Researcher: The target is an ECF-subfamily RNA polymerase sigma-70 factor from Micromonosporaceae, possibly just one domain of it.

Target sequence: MPKPDLDHLATIAAAGDIGALNVLLVTVRPEVLRVCARLLPNREDAEEACQDTLLAVARGLPRFEGRSAFRTWMYRLAMNRARSAYRRSGPAGPTAGADGLADVADPRRVSVVATTRLDLIDALARLRPELAEAVALCDVLGLSYAEIAVLHHVPEGTVKSRIHQARRELRKLLTA

Starting minibinder: MSEEEKEKIREAFLEILKERREAAEKGGEEARRRYVRALLDFIAFLKNPEPYEGFTKEDLEELP

Modeller: Every structure and outcome here comes from computational prediction, not measurement.

Researcher: Binder R33, in helix 2, forms a salt bridge with target D122 and touches A125. Is the R33->N variant predicted to bind more strongly?

Modeller: No, more weakly, and its pose is uncertain. Short, neutral asparagine probably cannot replace that charge pairing.

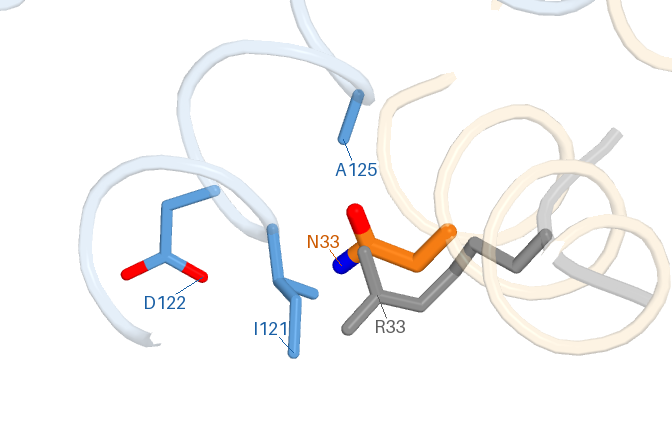
R33->N near target I121, D122 and A125, with the old side chain gray, the new one orange and target residues blue. Each close-up shows one of several predicted models, with close polar atoms joined by dashes; the text follows the consensus of the predictions, so the two can differ.

Researcher: L39, on the same helix, rests against target E133. What is the impact of L39->E?

Modeller: Predicted binding strength decreases, with no reliable placement. A carboxylate beside E133 would likely be repelled.

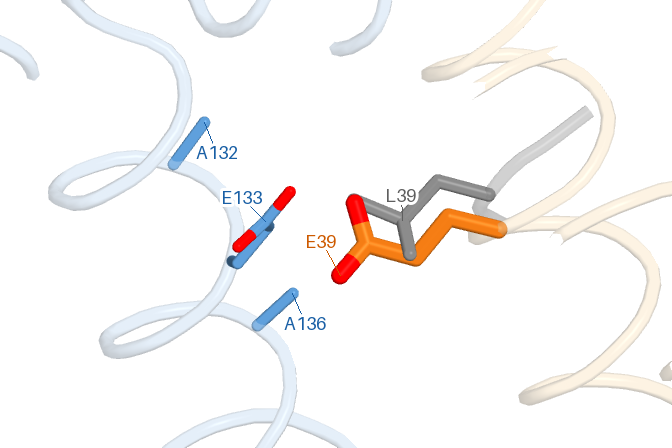
L39->E near target A132, E133 and A136.

Researcher: Loop residue P51 hydrogen-bonds to target R34 through its backbone. Does P51->Y reduce affinity?

Modeller: No, it raises the predicted affinity, and this variant becomes the reference. Y51 lies against R34 in place of the hydrogen bond, perhaps because an aromatic ring suits arginine's flat end.

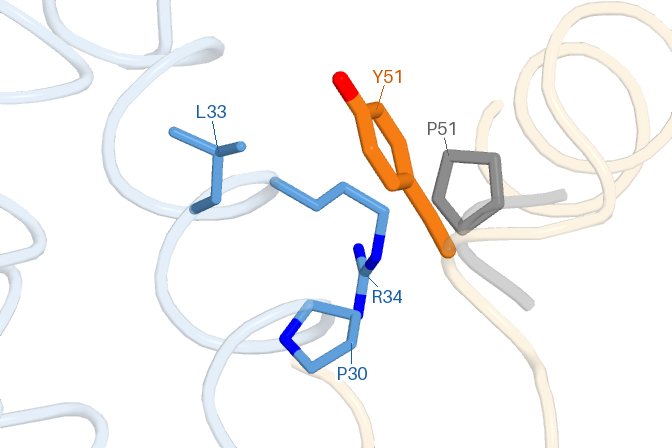
P51->Y near target P30, L33 and R34.

Researcher: L63, in the binder's tail, contacts target Y75. Does L63->Y make a better binder?

Modeller: No, a far worse one in the prediction, without a dependable pose. The ring may not fit the tail's current arrangement.

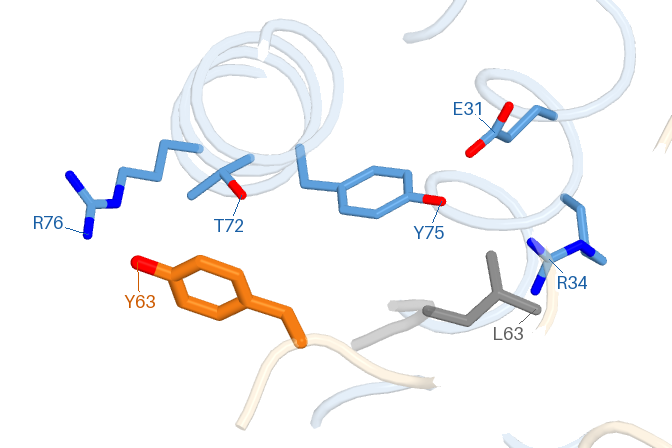
L63->Y laid onto the earlier pose, near target E31, R34, T72, Y75 and R76.

Researcher: Say whether L63->Q, at that same Y75 contact, raises binding.

Modeller: It doesn't; predicted binding drops. Q63 finds no lasting partner, which suggests a polar amide substitutes poorly for leucine's hydrophobic surface.

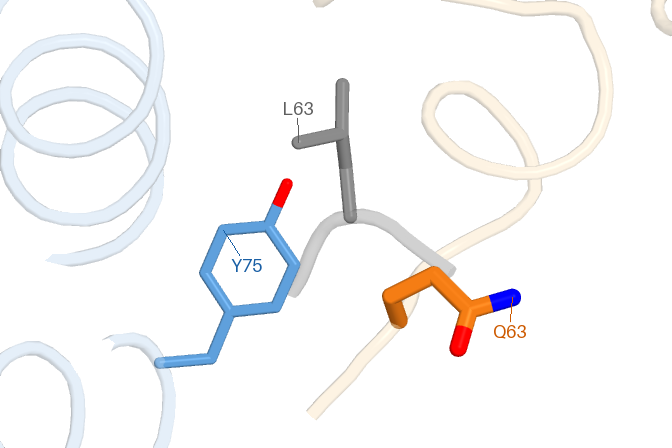
L63->Q near target Y75, with the old binder laid onto the new pose.

Researcher: Loop residue F55 sits against target E31. How would you describe the impact of F55->W?

Modeller: Negative, most likely. W55 touches R34 as well as E31, so the contacts don't explain the predicted loss.

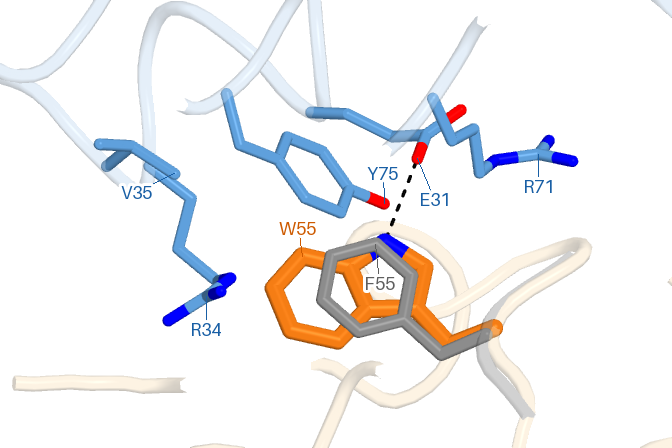
F55->W near target E31, R34 and R71, with the old binder laid onto the new pose.

Researcher: Binder A24 grazes target P129, L46 meets L141, and Y51 meets R34. P64 touches Y75, and its backbone hydrogen-bonds to R38. Are A24->Y, L46->F, Y51->H and P64->E together predicted to strengthen binding?

Modeller: No, it appears much weaker, and the pose is unresolved. Several contacts are at stake, so no single swap can be blamed.

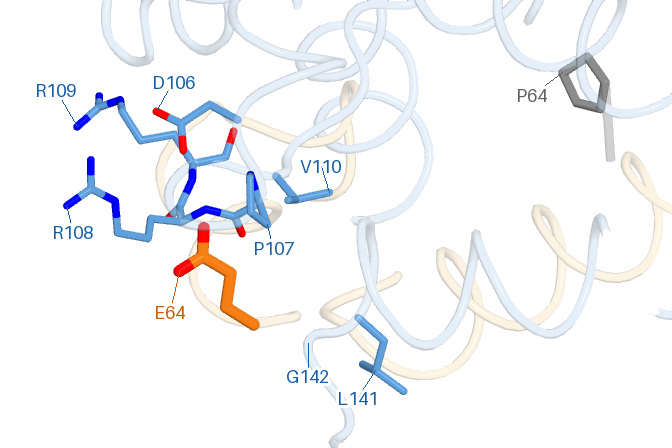
P64->E laid onto the earlier pose, near target R108, R109 and L141.

Researcher: D59, in helix 3, forms salt bridges with target K3 and R71. What does D59->H do to binding strength?

Modeller: It increases in the prediction, giving a new reference. The salt bridges go, but H59 hydrogen-bonds to R71 and stays against it. A polar ring may suit that arginine better than a charge does.

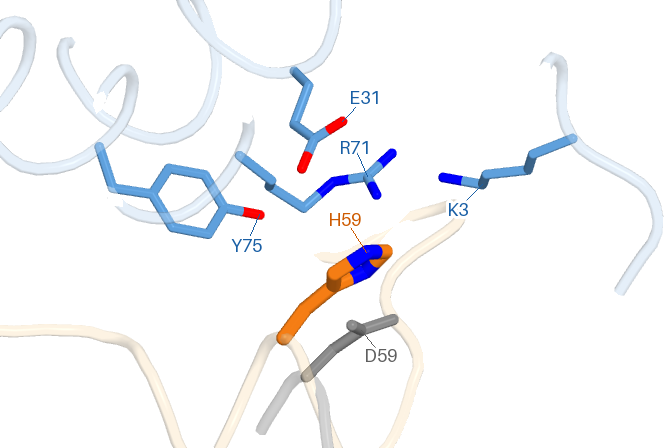
D59->H near target K3, E31, R71 and Y75.

Researcher: In this reference, binder L63 contacts target R38. Does L63->Y reduce affinity here?

Modeller: Yes, predicted affinity falls. Y63 reaches target L39 and M79, and binder L40 picks up I121, but P64 loses its backbone hydrogen bond to target R117. Rearranging the tail may cost more than it gains.

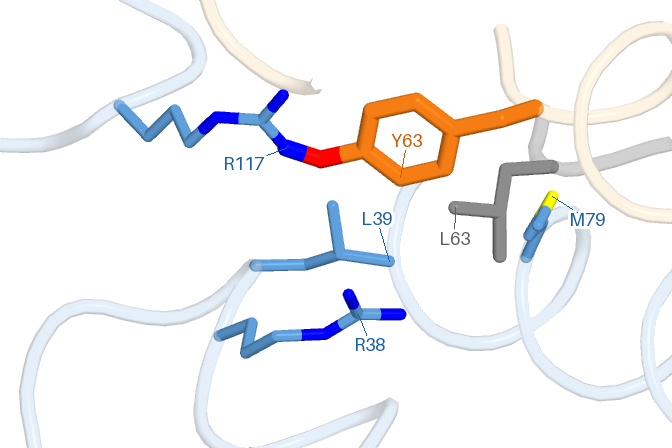
L63->Y near target R38, L39, M79 and R117.

Researcher: Binder F55 now only brushes target E31, R34, V35 and Y75. Does F55->L make a better binder?

Modeller: No, it's predicted to be about the same, so the reference stays. L55 skims E31, while binder Y51 and Y52 gain contacts with target R43 and R34, respectively. The phenyl ring seems dispensable.

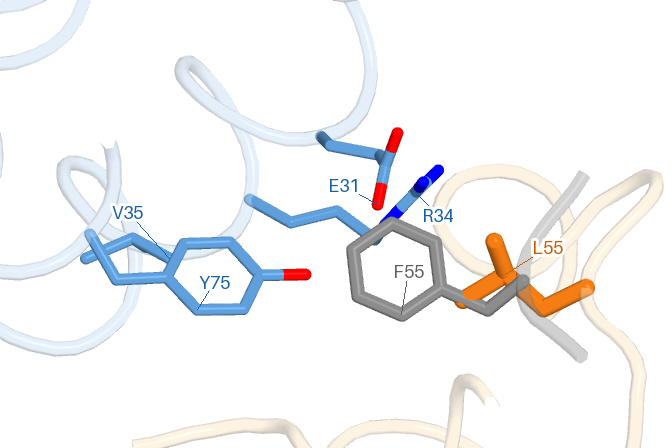
F55->L near target E31, R34, V35 and Y75.

Researcher: L40, in helix 2, nestles against target L120 and L124. Say whether L40->H raises binding.

Modeller: It doesn't; predicted binding falls sharply, and no clear pose emerges. Burying a polar ring against those leucines is probably costly.

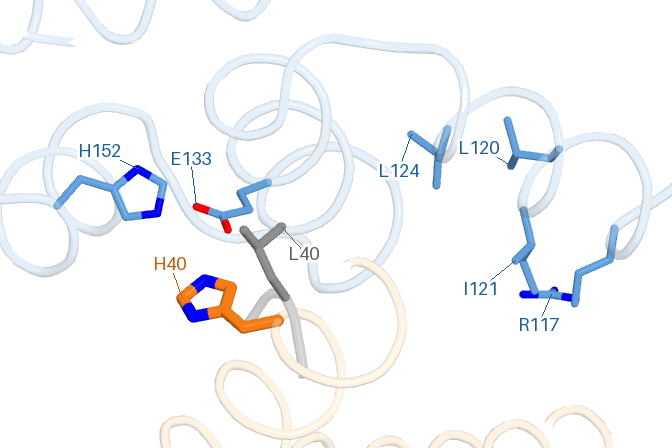
L40->H near target L120, I121 and L124.

Researcher: Binder E5 has no regular target partner, R33 pairs with D122, I43 contacts A136, L137, V140 and L141, and F55 makes only glancing contacts. How would you describe E5->D, R33->E, I43->H and F55->I combined?

Modeller: Strongly negative, by prediction, with the placement in doubt. Like charges at D122 and polarity in a hydrophobic patch are plausible causes, but neither is isolated.

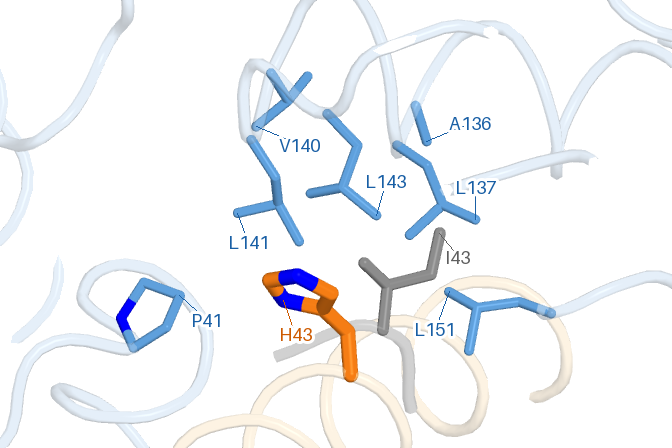
I43->H near target A136, L137, V140 and L141.

Researcher: Binder R21 touches target P129 and pairs with E133, R37 meets I121, and L40 meets L120 and L124. P64 touches M79 and hydrogen-bonds to R117. Is a variant with R21->H, R37->T, L40->Q and P64->D predicted to bind more strongly?

Modeller: No, far more weakly, with no trustworthy pose. A polar residue at 40 echoes the histidine result, though any of these swaps could contribute.

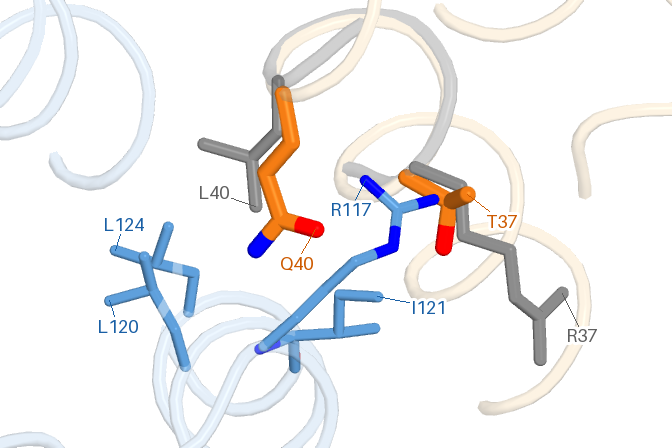
L40->Q and R37->T laid onto the earlier pose, near target R117, L120, I121 and L124.

Researcher: What is the impact of L63->V, where the leucine leans on target R38?

Modeller: Predicted binding strength decreases steeply, and the pose becomes unreliable. Valine may be too short to keep the tail anchored.

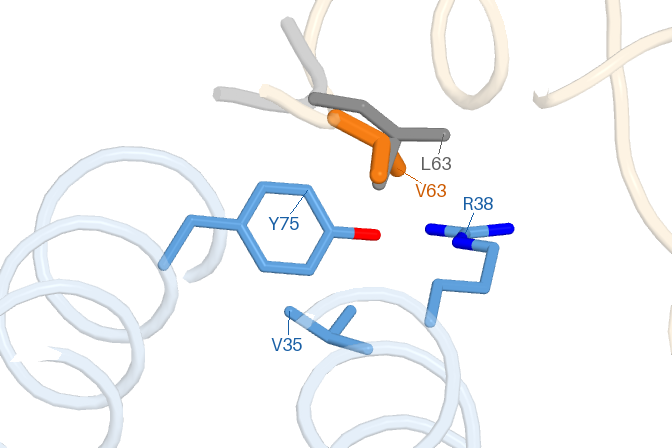
L63->V near target V35, R38 and Y75.

Researcher: Binder L39 now contacts target E133 and A136. Does L39->I reduce affinity?

Modeller: Yes, by a lot in the prediction, leaving no settled pose. Isoleucine is just as hydrophobic but branches nearer the backbone, so shape probably matters here.

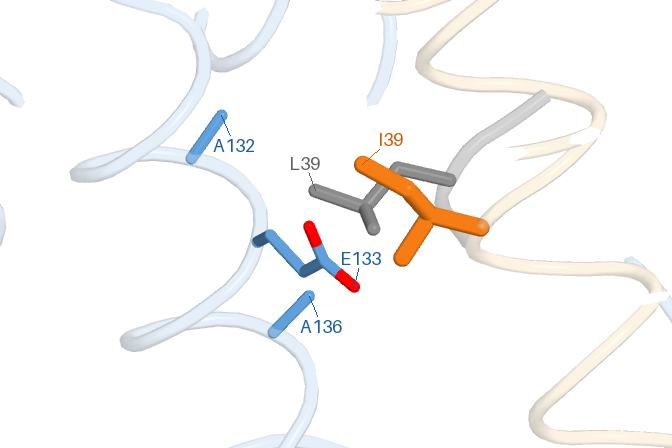
L39->I near target A132, E133 and A136.

Researcher: E62, in helix 3, lies against target Y75. Does E62->F make a better binder?

Modeller: No, a worse one is predicted. F62 contacts T72 instead. A hydrophobic ring may suit this arginine-flanked surface less well than glutamate.

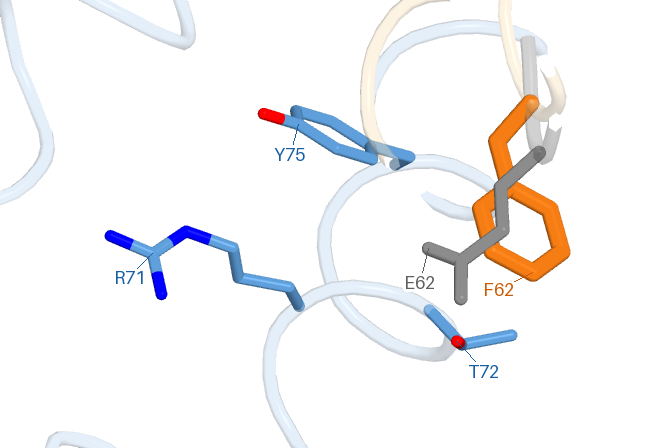
E62->F near target R71, T72 and Y75.

Researcher: Binder Y35 hydrogen-bonds to target E133, D41 forms salt bridges with R38 and R117, F55 brushes the area around E31, and L63 contacts R38. Say whether Y35->F, D41->N, F55->L and L63->Y together raise binding.

Modeller: They do in the prediction, and this becomes the reference. F35 rests on target P129 and E133, N41 hydrogen-bonds to R117, L55 meets R71, and Y63 fits against V35, R38 and Y75. Binder A24 and E62 gain contacts with P129 and T72, respectively, while R21 loses its packing against P129 and E133, and R33 comes near the like-charged target R83.

On their own, F55->L was neutral and L63->Y unfavorable. The other swaps may let the tyrosine settle differently, but none can take individual credit.

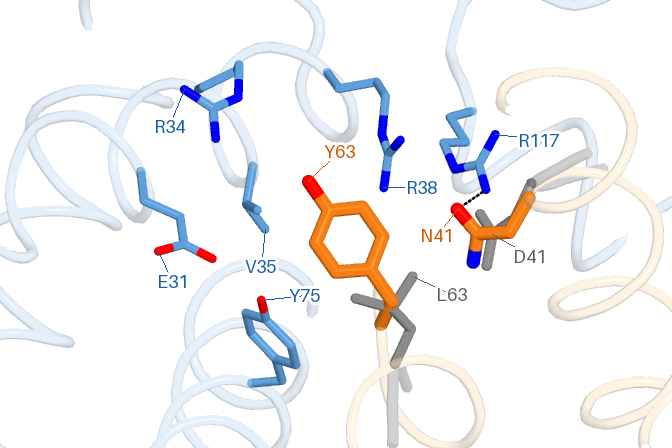
L63->Y and D41->N near target V35, R38, Y75 and R117.

Researcher: Which design is best overall?

Modeller: That one, carrying Y35->F, D41->N, P51->Y, F55->L, D59->H and L63->Y. It is predicted to bind far better than the start, with a confidently modelled interface.

Final sequence: MSEEEKEKIREAFLEILKERREAAEKGGEEARRRFVRALLNFIAFLKNPEYYEGLTKEHLEEYP

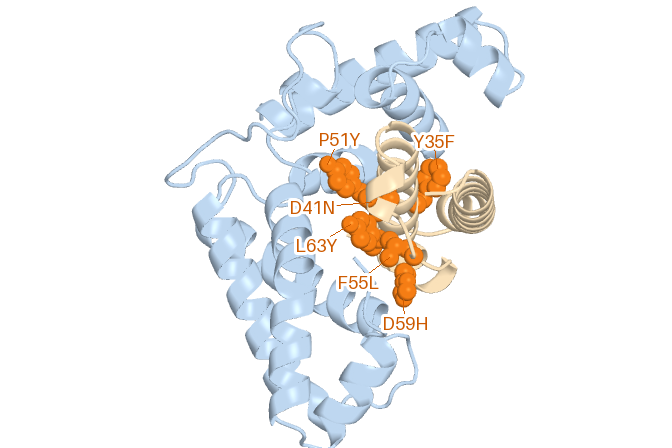
The whole final complex, with the target pale blue, the binder pale orange and the changed side chains as orange spheres.

Researcher: What does this target want from a binder?

Modeller: The predictions favor a hydrophobic face on helix 2. Binder V36, L40, I43 and L46 cover target L120, I121, L124, A136, L137, V140 and L141, while L39 fits against E133 and A136. Leucine is preferred at 39 and 40, although the evidence at 43 and 46 comes only from combined swaps. Around that face, R33 supplies a positive charge for target D122, and R21 does the same for E133.

On the target's arginine-rich surface, the predictions favor rings that can also hydrogen-bond: tyrosine at binder 51, first placed against R34, and histidine at 59 against R71. Position 55 tolerates leucine. Position 63 favors leucine, with tyrosine succeeding only alongside F35, N41 and L55. In the best design, binder E62 pairs with target R76, and the P64 backbone holds R38 and R117.

The swaps to avoid are those that remove the positive charge at 33, put glutamate or isoleucine at 39, or make 40 polar, along with tryptophan at 55, phenylalanine at 62, and valine or glutamine at 63.